# Editing a minibinder against Replication initiation protein

A helical tryptophan, the second of an adjacent pair, was the most distinctive residue of the site on Replication initiation protein. Side chains from two helices of a 67-residue minibinder met around its ring, while neighbouring target strands offered tyrosines and basic residues.

Target sequence: MISRKAFIDKANQEGFSFNIQIPWWTYNNFKSLVWRKRLSEEQLYQIFLLLCREVEDRQMQAVADKRKYQTGFYVAVCNGREFRFEFAFKKNQELRVYNLFETVNGRKKLTLMDLLDYIMD

Starting binder sequence: MSKEEIEQLSREILIDFDDEDNEGEGMSKKELKKAIKKVAKKRKGLSDKEVDKLTKKAFRKMMRGNQ

A model of the two together, with the target as the first chain:
């Protein structure tokens, strides 16, 4: 799978009205889904572009100018599976994607590590 | 705080962590929690218990895909 920087650079070249940022932990979520074969790398990029188009269509730039940032989510369907992006739109026209995980019936699909985190709390 | 408030504040703390150029790649889990806690402490009106809870939630959001 390509580097985080290369992914971000590729997405920013698509011509959306905002700058795209993906923190390192979010990109690790991307790699995990591809490694576990929940999505191909190409499918991941395509649903990421759908997210970016949806954010642009929502005109979130105007809300960000009045607040520090506005949070939201977007659910993509691919291969009969649901994938939820969680993001913030920040002032100065920046989309930051803070999470991605698979959902089933609108709920996060729990992994073994998620279950261990709940138990060990 | 309500469940909704806890979720929103934890997201905001994670966003603020990222904004402060806290490049945490390569830090231990303990170091990351400490750095997130420092960011959470900057918010006014939170008890120590609330800071700890929000830090834990923000850290969990960060680590969701590392499996």
């Amino acid at each position: 799978m390509i580097s985080r920087k290369a992914f971000i650079d590729k997405a920013n070249q698509e011509g959306f009205s905002f700058n795209i940022q993906i923190p390192w932990w979010t990109y690790n979520n991307f790699k995990s889904l591809v490694w576990r074969k929940r999505l191909s790398e190409e499918q991941l990029y395509q649903i990421f572009l759908l997210l970016c188009r949806e954010v642009e269509d929502r005109q979130m730039q105007a809300v960000a100018d009045k607040r520090k940032y506005q949070t939201g989510f977007y659910v993509a369907v691919c291969n009969g599976r649901e994938f939820r992006f969680e993001f913030a739109f920040k002032k100065n026209q920046e989309l930051r994607v803070y999470n991605l995980f698979e959902t089933v019936n609108g709920r996060k699909k729990l992994t073994l590590m998620d279950l261990l985190d709940y138990i060990m709390d | 705080m309500s469940k909704e408030e806890i979720e929103q504040l934890s997201r905001e703390i994670l966003i603020d962590f990222d904004d402060e150029d806290n490049e945490g790649e390569g830090m231990s889990k303990k170091e990351l929690k400490k750095a997130i806690k420092k960011v959470a402490k900057k918010r006014k009106g939170l008890s120590d218990k609330e800071v700890d809870k929000l830090t834990k939630k923000a850290f969990r959001k960060m680590m969701r895909g590392n499996q």

All structures and outcomes described here were computed, and no affinity was measured. In each round, a script made a pair of edits to the incumbent, the best design up to that point.

## The tryptophan pair and its surroundings

Round 1 changed R to Y at position 43, a loop residue without lasting target contact, and M to W at position 62, which lay against target W24 and W25. In silico, the variant's affinity declined sharply relative to the incumbent. It could not be placed reliably on the target. A rigid indole may not have fitted where the flexible methionine did, although neither edit was tested alone.

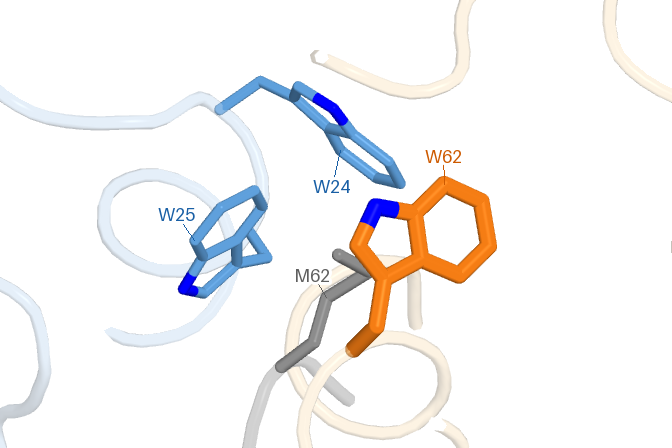
M to W at position 62 beside target W24 and W25, with the old side chain gray, the new one orange and target residues blue. Only one of the repeated predictions is pictured each time, with dashes for its possible hydrogen bonds; the text counts only contacts that most of the models share.

Round 2 changed E to G at position 25, which rested on target W24, and G to E at position 65, whose backbone hydrogen-bonded to target N29 and S32. On this prediction, the edits would make binding much weaker. No dependable binding mode emerged. Glycine would leave no side chain to cover the ring, and glutamate may have crowded a close backbone approach.

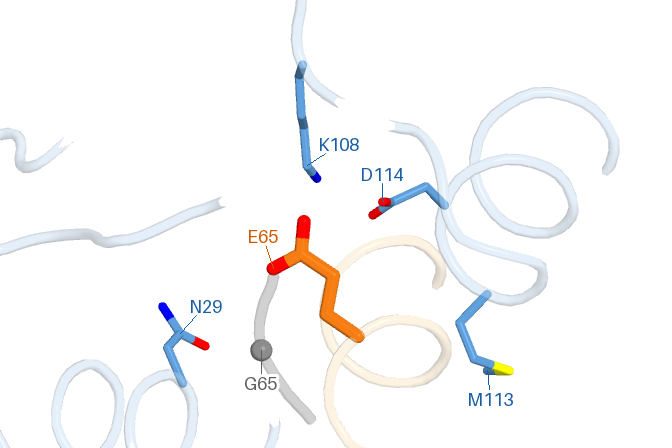
G to E at position 65, overlaid on the earlier pose, with target N29, K108, M113 and D114.

Round 3 changed L to E at position 14, which touched target W25, and R to H at position 60, which formed a salt bridge with target D121. The change badly hurt predicted binding and left the binder's placement uncertain. Plausibly, a carboxylate was a poor substitute for a nonpolar contact, and the shorter, mostly neutral histidine could not sustain the bridge.

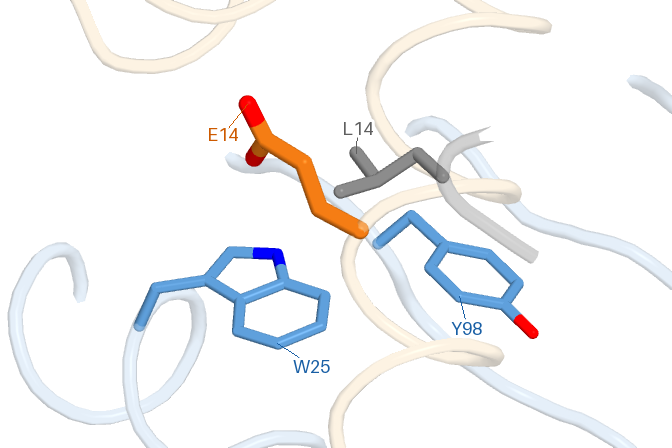
L to E at position 14, overlaid on the earlier pose, with target W25 and Y98.

Round 4 changed E to M at position 25, next to target W24, and K to Y at position 56, another salt-bridge partner of target D121. Computed affinity fell far below that of the incumbent, still the starting design. No reliable complex was obtained. Each edit removed a charge, and either loss could have mattered.

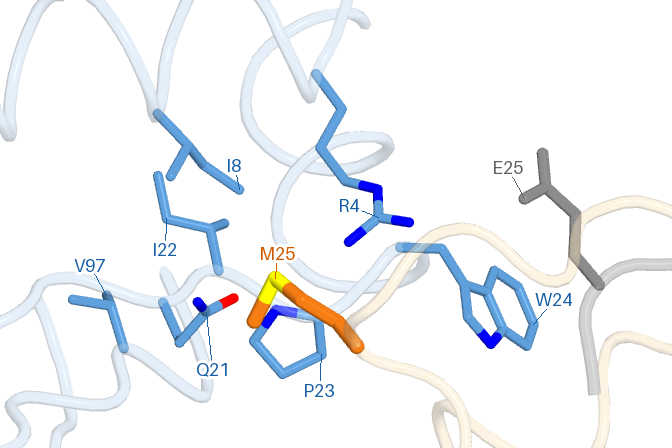
E to M at position 25, overlaid on the earlier pose, with target residues including R4, P23 and W24.

Round 5 changed N to K at position 22, which had no persistent target contact, and G to T at position 24, which only grazed target W24. The prediction was for stronger binding, and both edits were carried forward. Binder T24 hydrogen-bonded to target W24, while binder K22 found no steady partner. Binder K61 and N66 gained backbone hydrogen bonds to target N99 and N29, respectively, and binder M62 lost its contact with target W24. A small polar side chain may have helped anchor the loop at the tryptophan, but its contribution was not isolated.

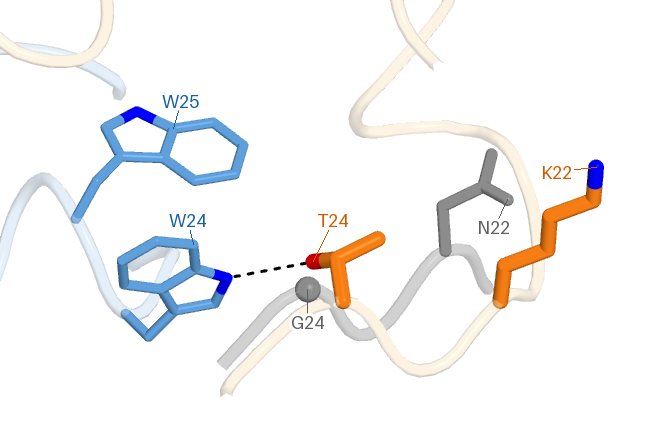
G to T at position 24 and N to K at position 22, with target W24 and W25.

## The first helix and the target strands

Round 6 changed L to Y at position 14 and F to H at position 17, both of which lay against target W25. The edits greatly hurt modelled binding, and the variant had no well-defined position. Both replacements were more polar and differently shaped, which probably disturbed the hydrophobic cover over the indole.

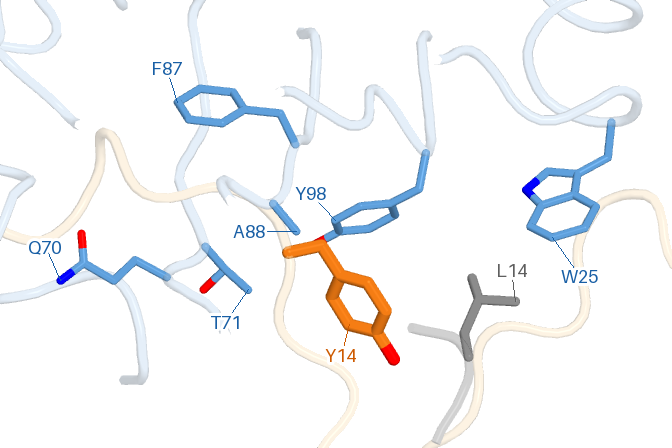
L to Y at position 14, overlaid on the earlier pose, with target residues including W25, A88 and Y98.

Round 7 changed R to P at position 11, which touched target T71 and Y98, and R to M at position 64, which leaned on target F101. In silico, affinity dropped steeply from the incumbent's. The new contacts could not be assigned. Proline lacks the amide hydrogen needed within a helix and may have distorted this one, though the lost arginine contacts could also have counted.

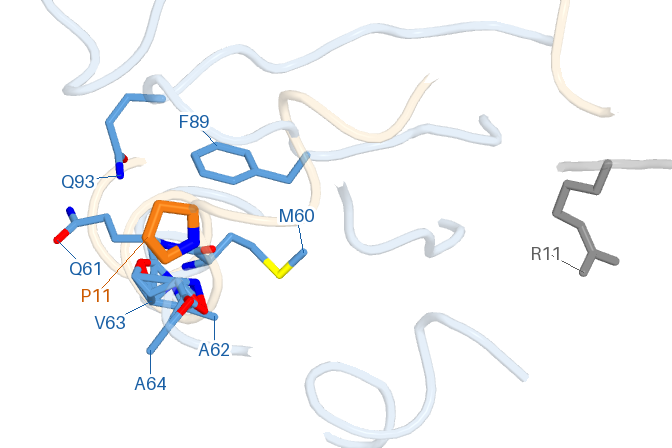
R to P at position 11, overlaid on the earlier pose, with target residues including M60, V63 and F89.

Round 8 changed R to E at position 11, beside target T71 and Y98, and E to P at position 12, which brushed target Y69. On this prediction, binding would be far weaker. No trustworthy arrangement was found. A proline within the helix was again a likely cause, confounded here with a charge reversal.

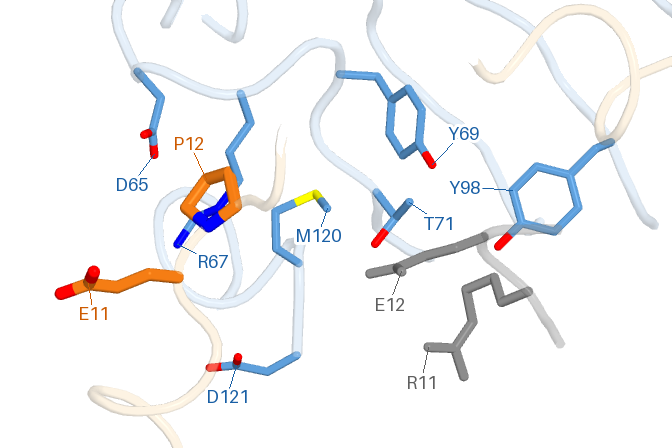
R to E at position 11 and E to P at position 12, overlaid on the earlier pose, with target residues including R67, Y69, T71 and Y98.

Round 9 changed D to F at position 16 and D to W at position 18. The former aspartate had a salt bridge to target K68 and a hydrogen bond to target Y69; the latter sat against target P23 and W25 and paired with target R96. The change severely hurt predicted binding, leaving the complex unresolved. Bulky, uncharged rings presumably could not replace small acids facing a basic surface.

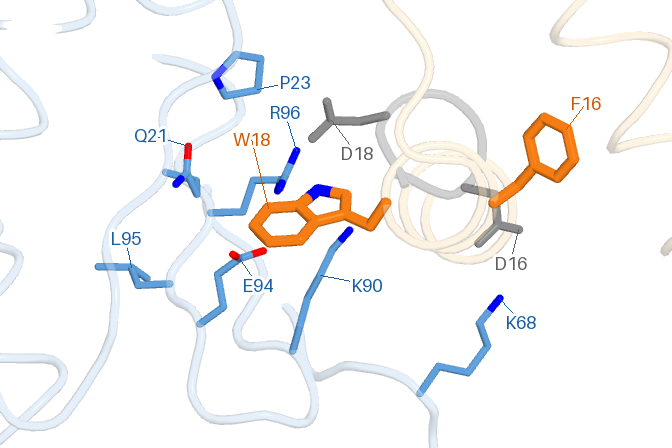
D to W at position 18 and D to F at position 16, overlaid on the earlier pose, with target residues including P23, K68 and R96.

## The loop and helices around target W24

Round 10 changed E to I at position 25, on target W24, and R to E at position 64, on target F101. The variant's computed affinity was far below the incumbent's. Its orientation was uncertain. Branched isoleucine may have suited the loop poorly, and the new glutamate may have been repelled by nearby target E86.

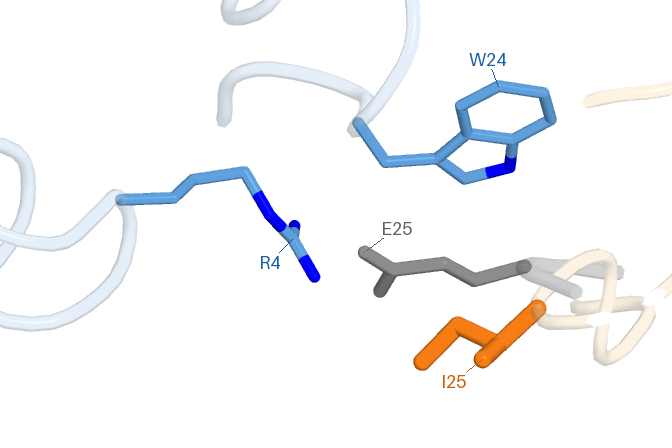
E to I at position 25, overlaid on the earlier pose, with target R4 and W24.

Round 11 changed T to A at position 24, which hydrogen-bonded to target W24, and E to G at position 25, which rested on the same residue. These edits were expected to make binding much weaker. No credible placement remained, possibly because trimming both side chains released the loop's hold on the tryptophan.

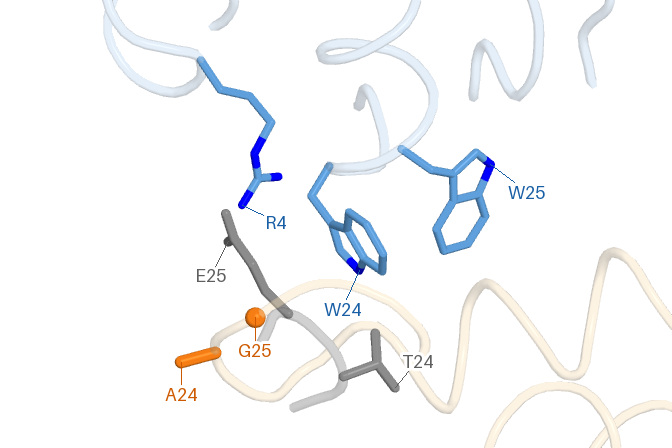
E to G at position 25 and T to A at position 24, overlaid on the earlier pose, with target R4, W24 and W25.

Round 12 changed E to D at position 12, in light contact with target Y69, and E to I at position 25, against target W24. The change hurt modelled binding heavily and gave no dependable structure. The first edit preserved charge, so suspicion fell on position 25, although aspartate also supports a helix less well than glutamate.

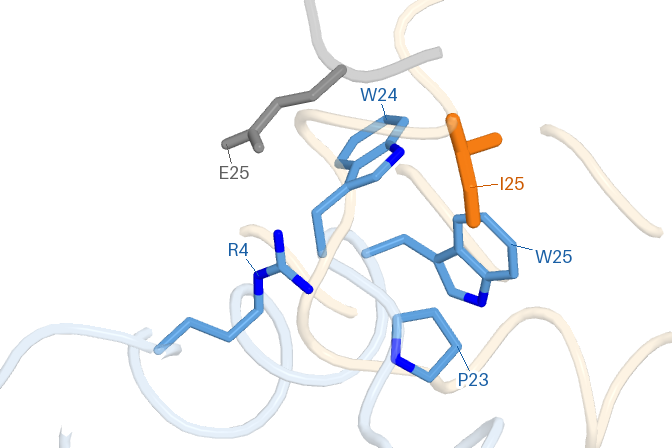
E to I at position 25, overlaid on the earlier pose, with target R4, P23, W24 and W25.

Round 13 changed D to F at position 18, which contacted target P23, W25 and R96, and L to M at position 32, which touched target W24. In silico, affinity declined greatly. Binder F18 lay against target P23, W25 and Y98, with a backbone hydrogen bond to target R96 in place of the salt bridge. Binder M32 and M63 now met target W25, while binder L14 and F17 lost it and binder T24 lost its hydrogen bond. The new packing apparently did not repay the lost charge pair and displaced contacts.

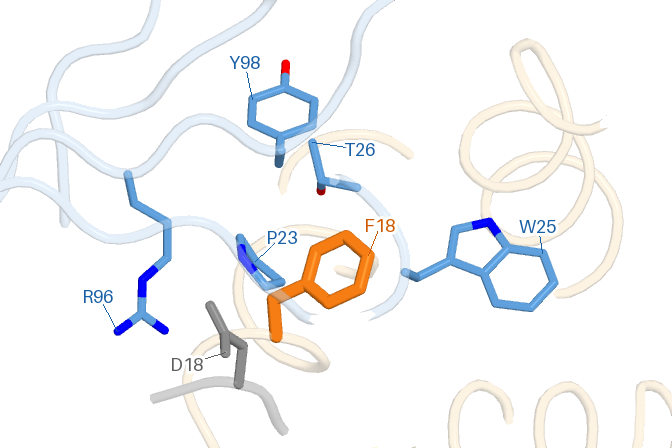
D to F at position 18, with target P23, W25, T26, R96 and Y98.

## The periphery and the binder's tail

Round 14 changed D to N at position 21 and K to P at position 44, both loop residues without steady target contact. On this prediction, the edits would make binding far stronger, and the variant became the incumbent. Neither new residue engaged the target, although binder I15 gained a backbone hydrogen bond to target R96. The contacts did not readily explain so large a gain; a stiffer loop or less repulsion within the binder's acidic stretch might have contributed.

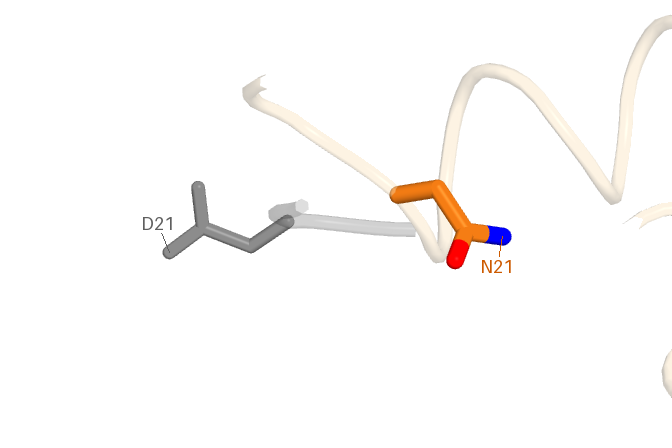
D to N at position 21, with the old binder overlaid on the new pose and no target residue near enough to draw.

Round 15 changed M to K at position 63, which skimmed target W24, and Q to A at position 67, which touched target T111. The change hurt predicted binding. Binder K63 only brushed target N29, and binder A67 held no lasting contact. Losing the tail's contact or adding a charge near the tryptophans could have been responsible.

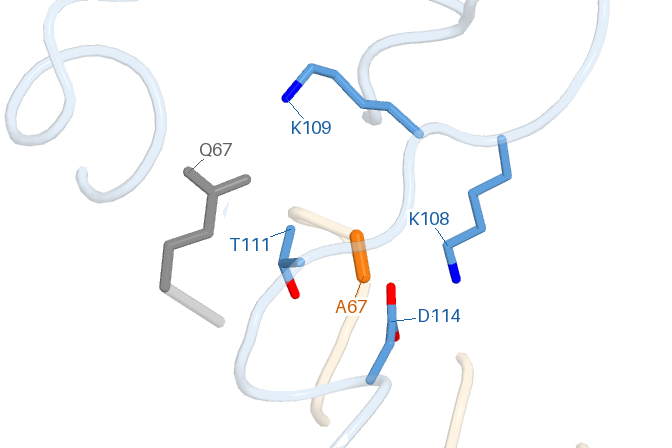
Q to A at position 67, with the old binder overlaid on the new pose, beside target K108, K109, T111 and D114.

## The first and second helices

Round 16 changed A to L at position 35 and V to T at position 39, second-helix residues without persistent target contact. Computed affinity was on par with that of the incumbent, which was retained. The new side chains also stayed off the target, which probably explained the tolerance, although binder N66 lost its backbone hydrogen bond to target N29.

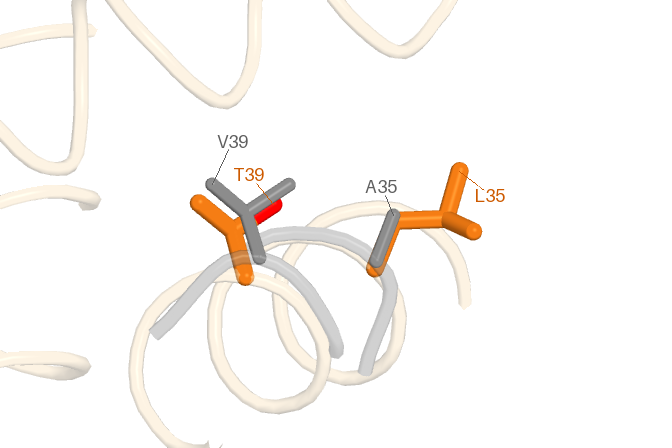
A to L at position 35 and V to T at position 39, with no target residue near enough to draw.

Round 17 changed E to M at position 25, on target W24, and M to A at position 62, on target W25. The prediction was for much weaker binding. The binder had no settled position, plausibly because contacts with both tryptophans had been disturbed at once.

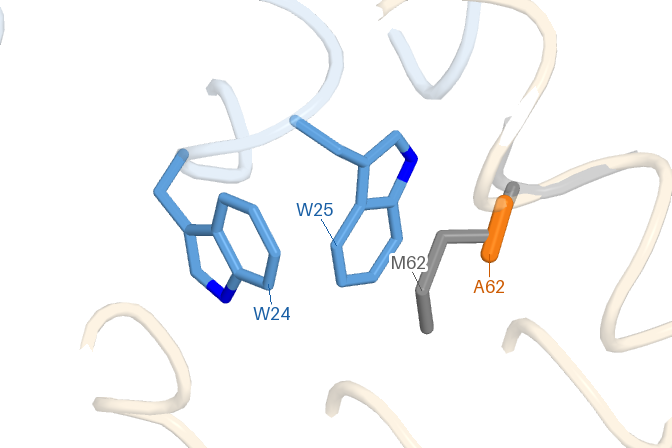
M to A at position 62, overlaid on the earlier pose, with target W24 and W25.

Round 18 changed Q to D at position 8, which touched target R67 and hydrogen-bonded to target T71, and D to E at position 18, which met target P23, W25 and R96. The change greatly hurt predicted binding. Binder E18 kept those contacts, including the salt bridge, whereas binder D8 disengaged. Binder R11 gained a hydrogen bond to target Y98, and binder N66 lost its bond to target N29. Aspartate was probably too short at position 8, though strain from the longer acid at position 18 could not be excluded.

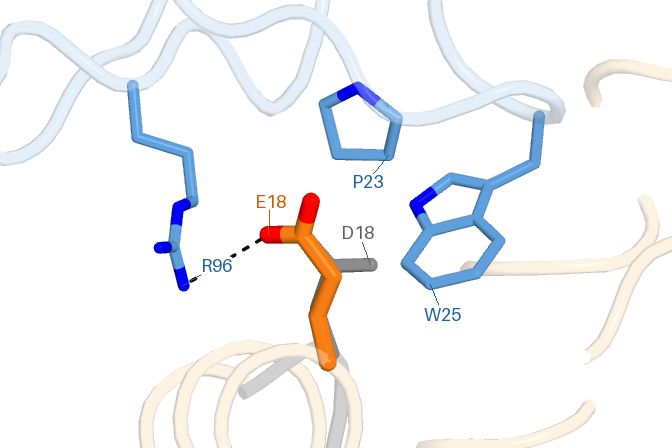
D to E at position 18, with target P23, W25 and R96.

## The whole interface

The best design came from round 14. It carried D to N at position 21, N to K at position 22, G to T at position 24 and K to P at position 44. Its interface was modelled with confidence, and its predicted binding was far stronger than that of the starting design.

Final binder sequence: MSKEEIEQLSREILIDFDDENKETEGMSKKELKKAIKKVAKKRPGLSDKEVDKLTKKAFRKMMRGNQ

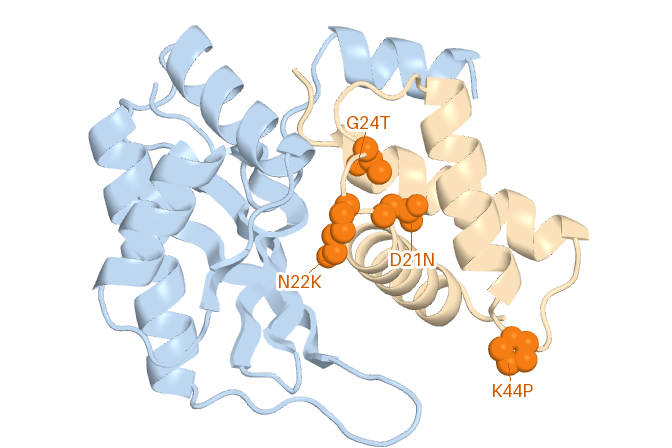
The final complex, with the target pale blue, the binder pale orange and side chains that differ from the start as orange spheres.

The predictions favored a binder that enclosed both tryptophans, although paired edits made each position's role an inference. Target W25 was best served by the nonpolar binder residues L14, F17 and M62, and target W24 by a hydrogen-bonding T24 alongside binder E25 and L32. Every variant that replaced binder E25 fared far worse. Along the target strands, the predictions favored long polar side chains at binder positions 8 and 11 and aspartates at positions 16 and 18, the latter paired with target R96. Binder I15 and D19, never edited, added hydrophobic packing and salt bridges. Binder R60 and R64 met target D121 and E86, and binder Q67 reached target T111.

The predictions disfavored variants with proline in the first helix, aromatic rings in place of its aspartates, more polar residues at positions 14 and 17, or a much larger or smaller residue at position 62. They favored keeping the established contacts and editing loop positions that had little or no contact with the target.